The starting design was a 70-residue minibinder that laid two helices against a CheW-like protein from Aphanothecaceae, across a surface made of strands and loops.

Target sequence: MVQHGLSQTNPATTSLETQDRHQLEQFLRFRLIPDTTLLLPVSQLTEVITIPVGQIVPIPQMPSWVMGVYNWRGEILWMIDLGELLGLTPWQQQPQVTPIYRTIVLHSGAISQNKAHRQHLGAVVSGVDDIEWCNPNDIQSPPGSTMTSNLAPFLRGYWLPPHGDMLVVLDGEAILAAMPKP

Starting binder sequence: QAEREKYEHLLEEGFAILKLMQDNKAANEKEAAKGSKEGKKQVRKDKISIKFLKKIIAEIQQFFADWLNQ

Computed backbone of the complex, before any changes:
Amino acid sequence: MVQHGLSQTNPATTSLETQDRHQLEQFLRFRLIPDTTLLLPVSQLTEVITIPVGQIVPIPQMPSWVMGVYNWRGEILWMIDLGELLGLTPWQQQPQVTPIYRTIVLHSGAISQNKAHRQHLGAVVSGVDDIEWCNPNDIQSPPGSTMTSNLAPFLRGYWLPPHGDMLVVLDGEAILAAMPKP
Amino acid sequence: QAEREKYEHLLEEGFAILKLMQDNKAANEKEAAKGSKEGKKQVRKDKISIKFLKKIIAEIQQFFADWLNQ
């Protein structure tokens, strides 16, 4: 009886490596005004919180999309209007029917740069929906004619799930990097 | 090690923000002294914002002190 499995020990173990990398990535689905549904990788998020209106301390001489700072678990959390950053409807121009800010707390990666600290950023959004599971290979590069200059720096790509709704995939590290240094 | 550096960074950032806000308030006080209605309104807002920031800094200071004494 010939042993068939042993002859496949060549360096081309790509099928095994491909299977080991055949994984879905978790995304948080959320909404911005107008009518925009987006994804952020869960690996770039710390938590989702609600903040009562009035608890953000505005900081002068910052870009208009920087809302200010919030006391987050005894830490200073910078707060941004994500819609305005992306060239969408600013929060202040939306109907103020809810006395809370829905906030996605982003974090920097674990890249050490001589200082062992992790940066966080609170991104105010219009609504938070569900977790989506997406194969990263299904995220399509944007066509060259579809990006605005405001969106392009933060755009990882687009995902068209089987149910047909186009979702905008963002890069949380790029969003964090846009924050002005004091 | 990492915890100490974290709180030292938070305080350093908090005091830098406080200085910026106090300098901004001083500029608005000069406009208010000229009789500006908008300047006077902005000084009132600046005072409130500085008060809240000082509370945040005080909480960080207290937490760091408690951590050091455990």
């Amino acid at each position: 009886m010939v042993q068939h499995g042993l002859s496949q020990t060549n360096p081309a173990t790509t099928s095994l490596e491909t299977q080991d990398r055949h994984q879905l990535e978790q995304f948080l689905r959320f909404r911005l005004i107008p009518d925009t549904t987006l994804l952020l990788p869960v690996s770039q998020l710390t938590e989702v919180i609600t903040i009562p209106v009035g608890q953000i301390v505005p900081i002068p001489q910052m870009p208009s999309w920087v809302m200010g700072v919030y006391n987050w678990r005894g830490e200073i959390l910078w707060m941004i209007d994500l819609g305005e950053l992306l060239g969408l409807t600013p929060w202040q121009q939306q109907p103020q029917v809810t006395p809370i800010y829905r906030t996605i707390v982003l974090h920097s990666g674990a890249i050490s740069q001589n200082k062992a600290h992790r940066q966080h950023l609170g991104a105010v959004v219009s609504g938070v929906d569900d977790i989506e599971w997406c194969n990263p290979n299904d995220i399509q590069s944007p066509p060259g004619s579809t990006m605005t200059s405001n969106l392009a720096p933060f755009l990882r790509g687009y995902w068209l799930p089987p149910h047909g709704d186009m979702l905008v995939v963002l890069d949380g590290e790029a969003i964090l990097a846009a924050m002005p240094k004091p | 090690q990492a915890e100490r550096e974290k709180y030292e960074h938070l305080l350093e950032e908090g005091f830098a923000i406080l200085k910026l806000m106090q300098d901004n308030k001083a500029a608005n006080e000069k406009e208010a002294a000229k009789g500006s209605k908008e300047g006077k309104k902005q000084v009132r807002k600046d005072k409130i914002s500085i008060k809240f920031l000082k509370k945040i800094i005080a909480e960080i200071q207290q937490f760091f002190a408690d951590w050091l004494n455990q």

On the binder's first helix, K6 and L10 met target E75, H9 lay against target K115, and E13 hydrogen-bonded to target W78. Farther along, I17, L20, M21 and N24 covered the target's I59, P60 and W78. The second helix brought F52, I56, E59 and I60 up to the target's V57, N71 and I76.

All structures and binding effects described here came from computation, not experiment. Each mutant was compared with its parent, the best design up to that point.

## Mutant 1: I60Y

Binder I60, on the second helix, rested against target I76. Replacing it with tyrosine was predicted to destabilize the complex severely. The mutant could not be placed reliably on the target, so its contacts were unknown, but the aromatic ring may have been too large for the space.

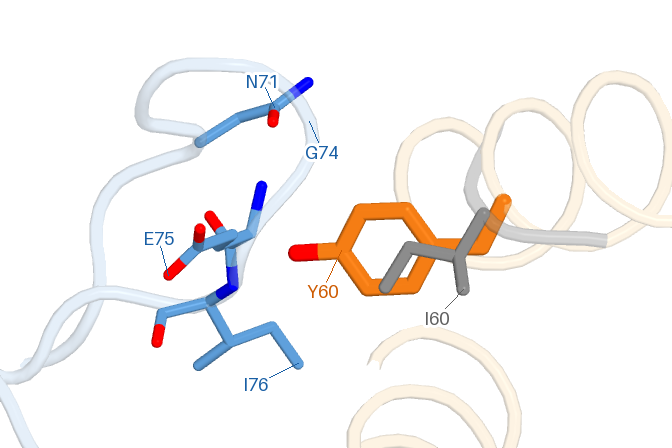
I60Y near target N71, G74, E75 and I76, with the old side chain in gray, the new one in orange and target residues in blue. These views use one predicted model apiece and draw its polar contacts as dashes; some don't hold up in repeat predictions, and the text doesn't count them.

## Mutant 2: L10S

In the first helix, L10 lay against target E75. With serine there, the mutant scored far above the starting design and became the parent.

S10 hydrogen-bonded to the backbone of target I76. Binder Y7 and I60 gained contact with target G74, and binder I56 with target V57, although the K6 salt bridge to target E75 was lost. A small polar side chain probably satisfied an exposed backbone group on the strand while letting both helices settle closer.

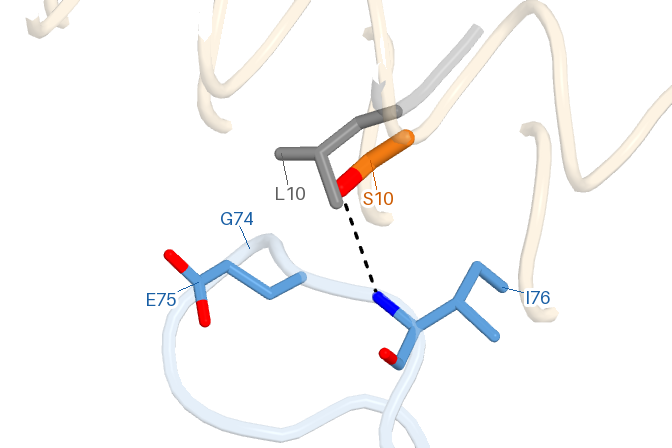
L10S beside target G74, E75 and I76.

## Mutant 3: S10G

Glycine removed the hydroxyl through which S10 bonded to the backbone of target I76. The substitution was predicted to be harmful, and serine stayed. G10 only grazed I76, suggesting that small size could not replace the hydrogen bond. Glycine's flexibility may also have disfavored the helix.

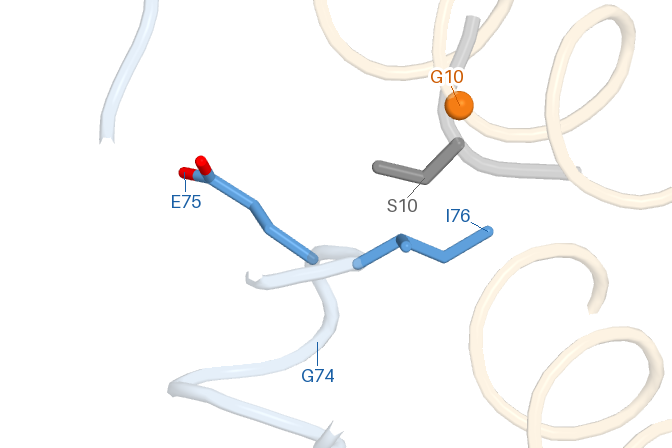
S10G with target G74, E75 and I76.

## Mutant 4: H9D

Binder H9, which in this parent leaned on target H117, was changed to aspartate. This was predicted to stabilize the complex, and D9 was carried forward alongside S10.

The carboxylate formed a salt bridge with target K115 and a hydrogen bond with H117, while binder E5 gained a hydrogen bond to the backbone of target A116. A negative charge likely complemented this basic loop better than a largely neutral histidine had.

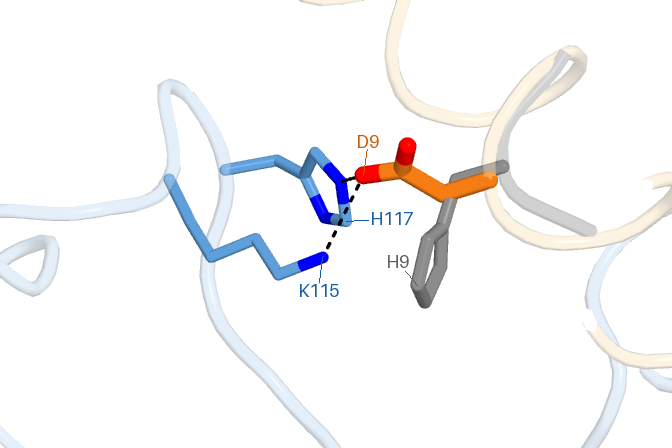
H9D next to target K115 and H117.

## Mutant 5: I56W

On the second helix, I56 touched target V57 and N71. The tryptophan mutant scored far below the parent and was dropped. No dependable arrangement of the complex emerged, plausibly because the rigid indole could not fit between the helix and the target's strands.

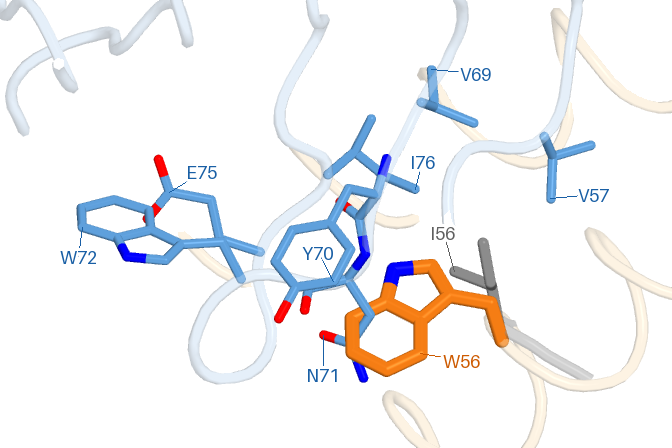
I56W laid onto the parent's pose, with target residues including V57, V69, Y70 and N71.

## Mutant 6: Y7L

Binder Y7 covered target G74, in a loop. Leucine in its place was predicted to be very harmful, so tyrosine was retained.

L7 scarcely reached G74, and other first-helix contacts disappeared, including the salt bridge from D9 to target K115. Glycine leaves its backbone open to a flat ring, and Y7 may have used that surface to steady this end of the helix.

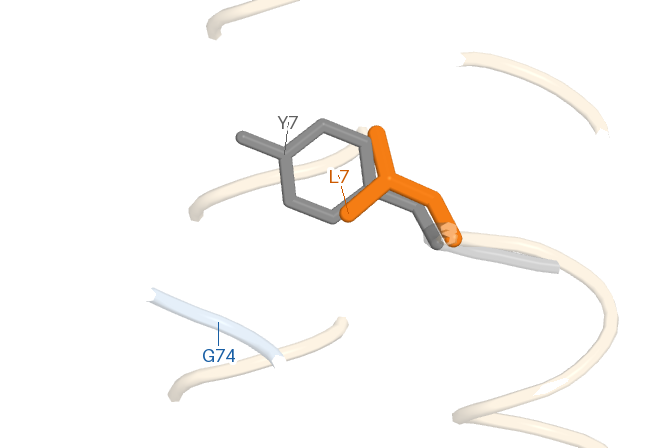
Y7L opposite target G74.

## Mutant 7: G14I

Binder G14, midway along the first helix, made only glancing contact with target I76. Introducing isoleucine was predicted to destabilize the complex greatly, and the parent was kept. The mutant's position on the target was uncertain. One likely explanation was that the helix passed too close to the target to admit a branched side chain.

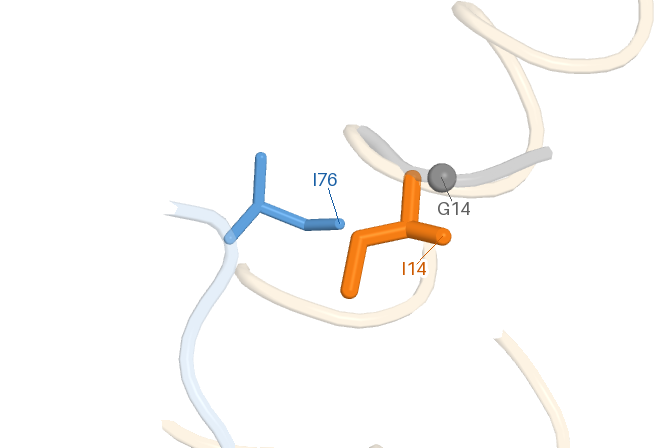
G14I superimposed on the parent's pose, near target I76.

## Mutant 8: I17W

Binder I17 sat against the hydrophobic side chains of target I59 and W78. When it became tryptophan, the design scored far below the parent and was set aside.

W17 kept both partners and also reached target M62, so the contacts alone did not explain the result. The larger ring may have fitted only with strain.

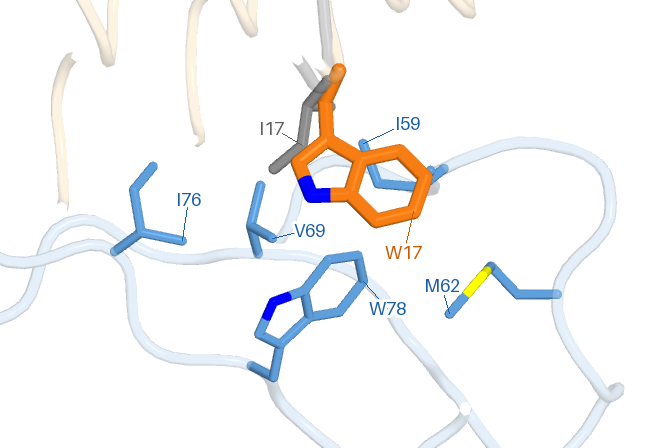
I17W among target I59, M62, V69, I76 and W78.

## Mutant 9: I56Q

Glutamine put a polar amide where binder I56 had met target V57 and N71. The change was predicted to be harmful and was not adopted. Q56 still touched N71 but no longer V57. Reduced nonpolar contact may have contributed, with no new hydrogen bond to compensate.

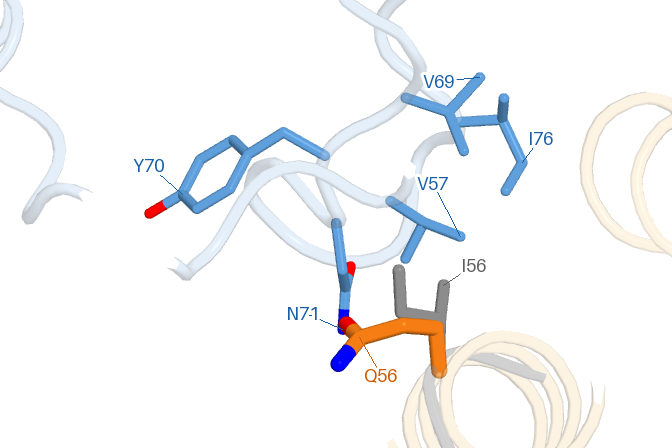
I56Q with target V57, V69, Y70, N71 and I76.

## Mutant 10: L20Y

Binder L20, which rested on the target's loop residue P60, was replaced by tyrosine. The substitution was predicted to be helpful, and Y20 joined D9 and S10 in the parent.

Y20 contacted target I59, P60 and P182 and hydrogen-bonded to the backbone of P60. Elsewhere, binder D9 gained packing against target K115, while binder N24 lost a hydrogen bond to target Q61. Aromatic rings pair well with prolines, and tyrosine probably suited this site by offering both a broad face and a hydroxyl.

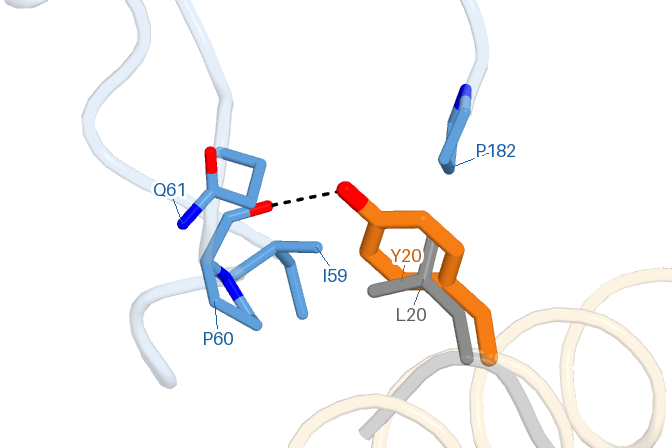
L20Y beside target I59, P60, Q61 and P182.

## Mutant 11: E13Y

Binder E13 touched target I76, hydrogen-bonded to W78 and formed a salt bridge with K181. A tyrosine at this position scored below the parent, which kept its glutamate.

Y13 lay against target W78 and still hydrogen-bonded to it, but the salt bridge and I76 contact were gone, and binder I17 lost touch with W78. The ring apparently gave up a useful charge while disturbing a neighbor.

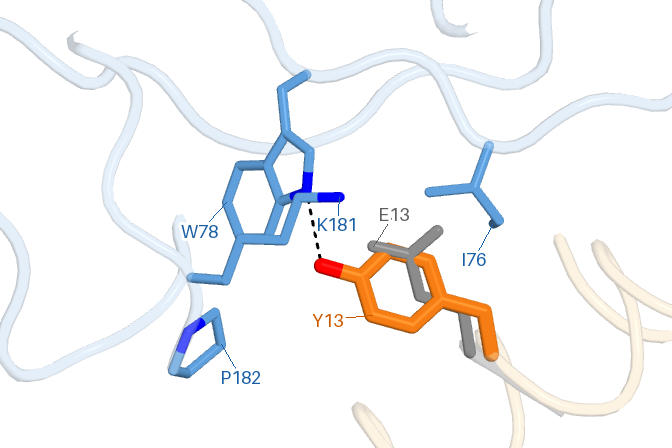
E13Y with target I76, W78, K181 and P182.

## Mutant 12: Y20Q

Binder Y20, spanning target I59, P60 and P182, was exchanged for glutamine. This was predicted to destabilize the complex strongly, and tyrosine remained.

Q20 preserved the hydrogen bond to the backbone of target P60 but lost the ring's packing. The salt bridge between binder E13 and target K181 also disappeared. Much of tyrosine's value therefore seemed to lie in its nonpolar surface.

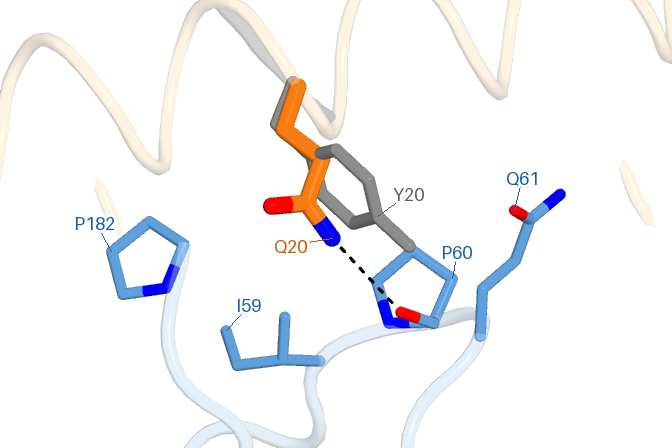
Y20Q near target I59, P60, Q61 and P182.

## Mutant 13: G14M

Methionine, which is long and flexible, replaced binder G14 where it brushed target I76. The mutant scored far below the parent and went no further.

M14 reached target I59, but the binder shifted, and its A2 and E5 lost contacts with target A116 and H117. Making room in the middle of the helix probably pulled its N-terminal end away from that loop.

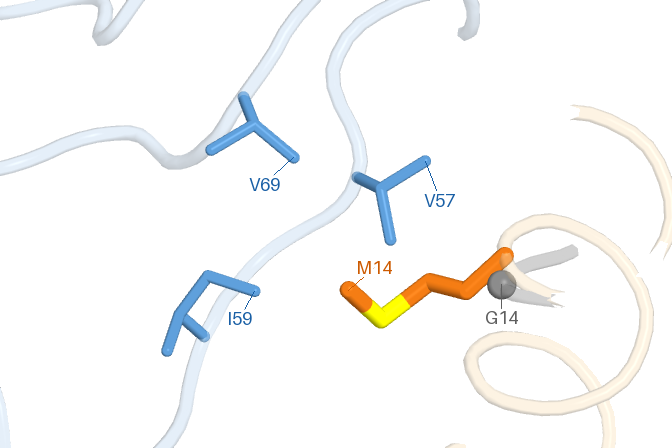
G14M with target V57, I59 and V69, the parent binder laid onto the mutant's pose.

## Mutant 14: I56E

In the current parent, I56 contacted target V57, V69, Y70 and N71. Glutamate was predicted to be harmless but no real improvement, so isoleucine stayed.

E56 touched only N71 and hydrogen-bonded to it, and binder I60 also gained contact with that target residue. These gains may have offset the lost hydrophobic packing, as the similarly sized glutamine had made neither.

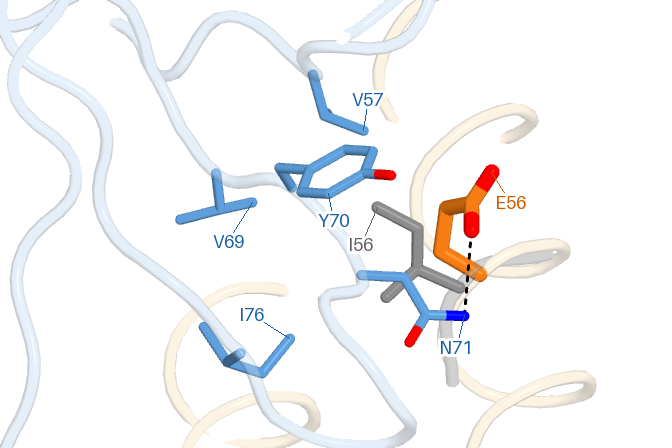
I56E among target V57, V69, Y70, N71 and I76.

## Mutant 15: S10L

Binder S10, which touched target E75 and bonded to the backbone of I76, was returned to the original leucine. The reversion was predicted to be highly harmful, and serine was kept.

L10 touched target E75 without the backbone bond. Binder K6 recovered its salt bridge to E75, but A2 and E5 lost contacts with target A116 and H117. Leucine's bulk again seemed to change how the helix was seated.

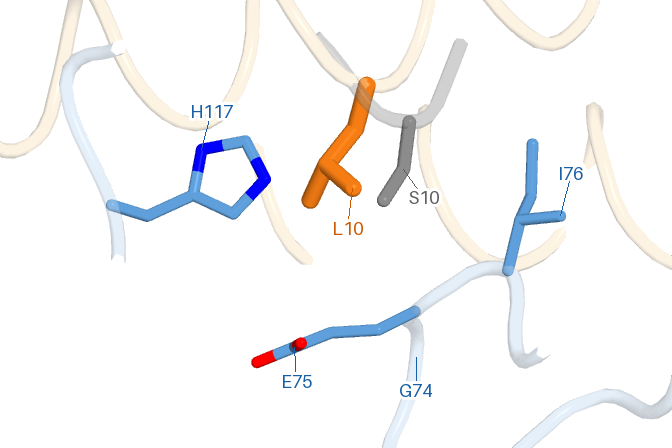
S10L next to target G74, E75, I76 and H117.

## Mutant 16: G14S

Serine added a small side chain at binder G14, which lay just within reach of target I76. The resulting design scored far below the parent, leaving glycine in place.

S14 pressed against I76, while the binder lost the bond from S10 to that residue's backbone, the E13 salt bridge to target K181 and the Y20 contact with target P182. Taken with isoleucine and methionine, this suggested that close approach depended on having no side chain here.

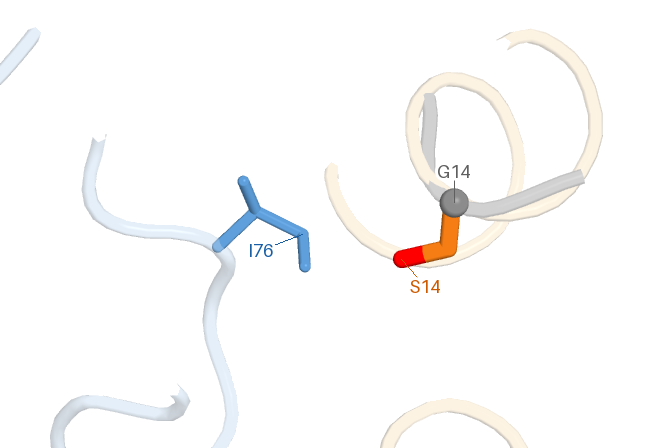
G14S opposite target I76.

## Mutant 17: E59R

Binder E59, on the second helix, hydrogen-bonded to target N71. Reversing its charge with arginine was predicted to destabilize the complex, and the substitution was discarded.

R59 lay against N71 without that bond. Binder K6 gained a salt bridge to target E75, but E5, D9 and M21 each lost some packing. The shorter, hydrogen-bond-accepting glutamate was probably a better partner for the asparagine amide.

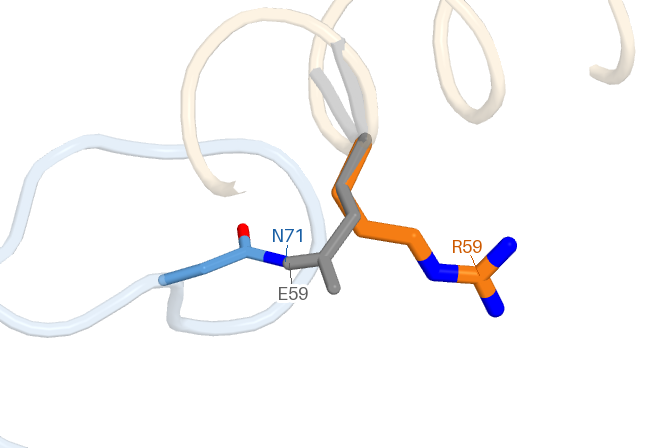
E59R beside target N71.

## Mutant 18: I56M

Methionine replaced binder I56 against target V57, V69, Y70 and N71. The mutant scored about level with the parent, which was retained.

M56 kept all of those partners, although binder E59 lost its hydrogen bond to target N71. A flexible nonpolar chain could presumably adapt to the space in a way that tryptophan could not.

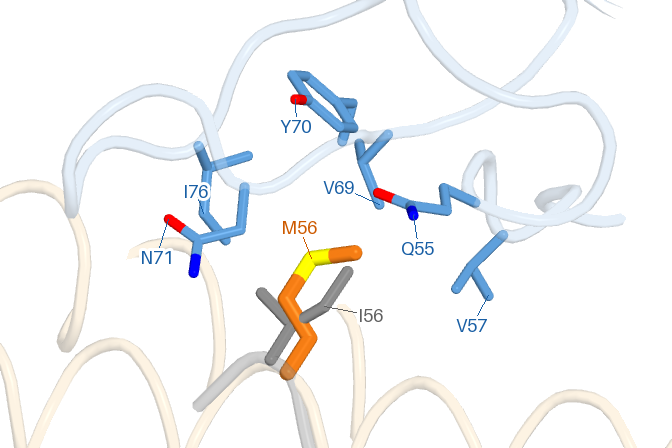
I56M with target residues including V57, V69, Y70 and N71.

## The final design and the target's preferences

The best design combined H9D, L10S and L20Y. It scored far above the starting design, and its interface was predicted with confidence.

Final binder sequence: QAEREKYEDSLEEGFAILKYMQDNKAANEKEAAKGSKEGKKQVRKDKISIKFLKKIIAEIQQFFADWLNQ

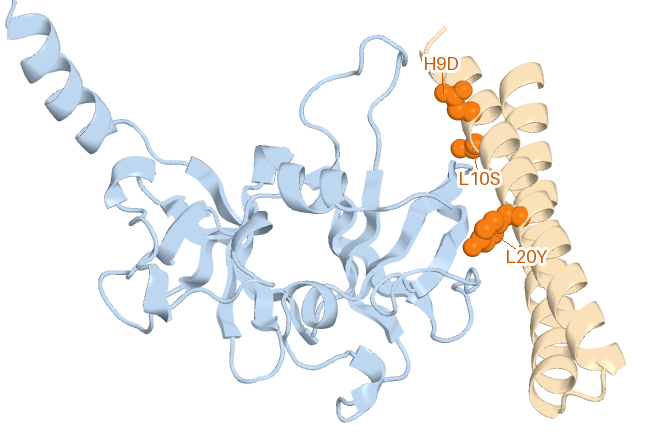
The whole final complex, with the target in pale blue, the binder in pale orange and the substituted side chains D9, S10 and Y20 as orange spheres.

The predictions favored a first helix that lay close to the target and carried most of the interface. At its center, they preferred serine at binder position 10, bonded to the backbone of target I76, and glycine at 14. Acidic residues at 9 and 13 paired with target K115 and K181. Tyrosines at 7 and 20 covered target G74 and the P60 and P182 prolines, respectively, while isoleucine at 17 fitted against target I59 and W78.

On the second helix, the predictions favored glutamate at 59 facing target N71 and isoleucine at 60 against target G74 and I76. Position 56 accepted isoleucine, methionine or a hydrogen-bonding glutamate, although glutamine fared worse. The computed results argued against large aromatics at 17, 56 and 60, a side chain at 14, leucine or glycine at 10, and giving up the rings at 7 and 20 or the carboxylates at 13 and 59.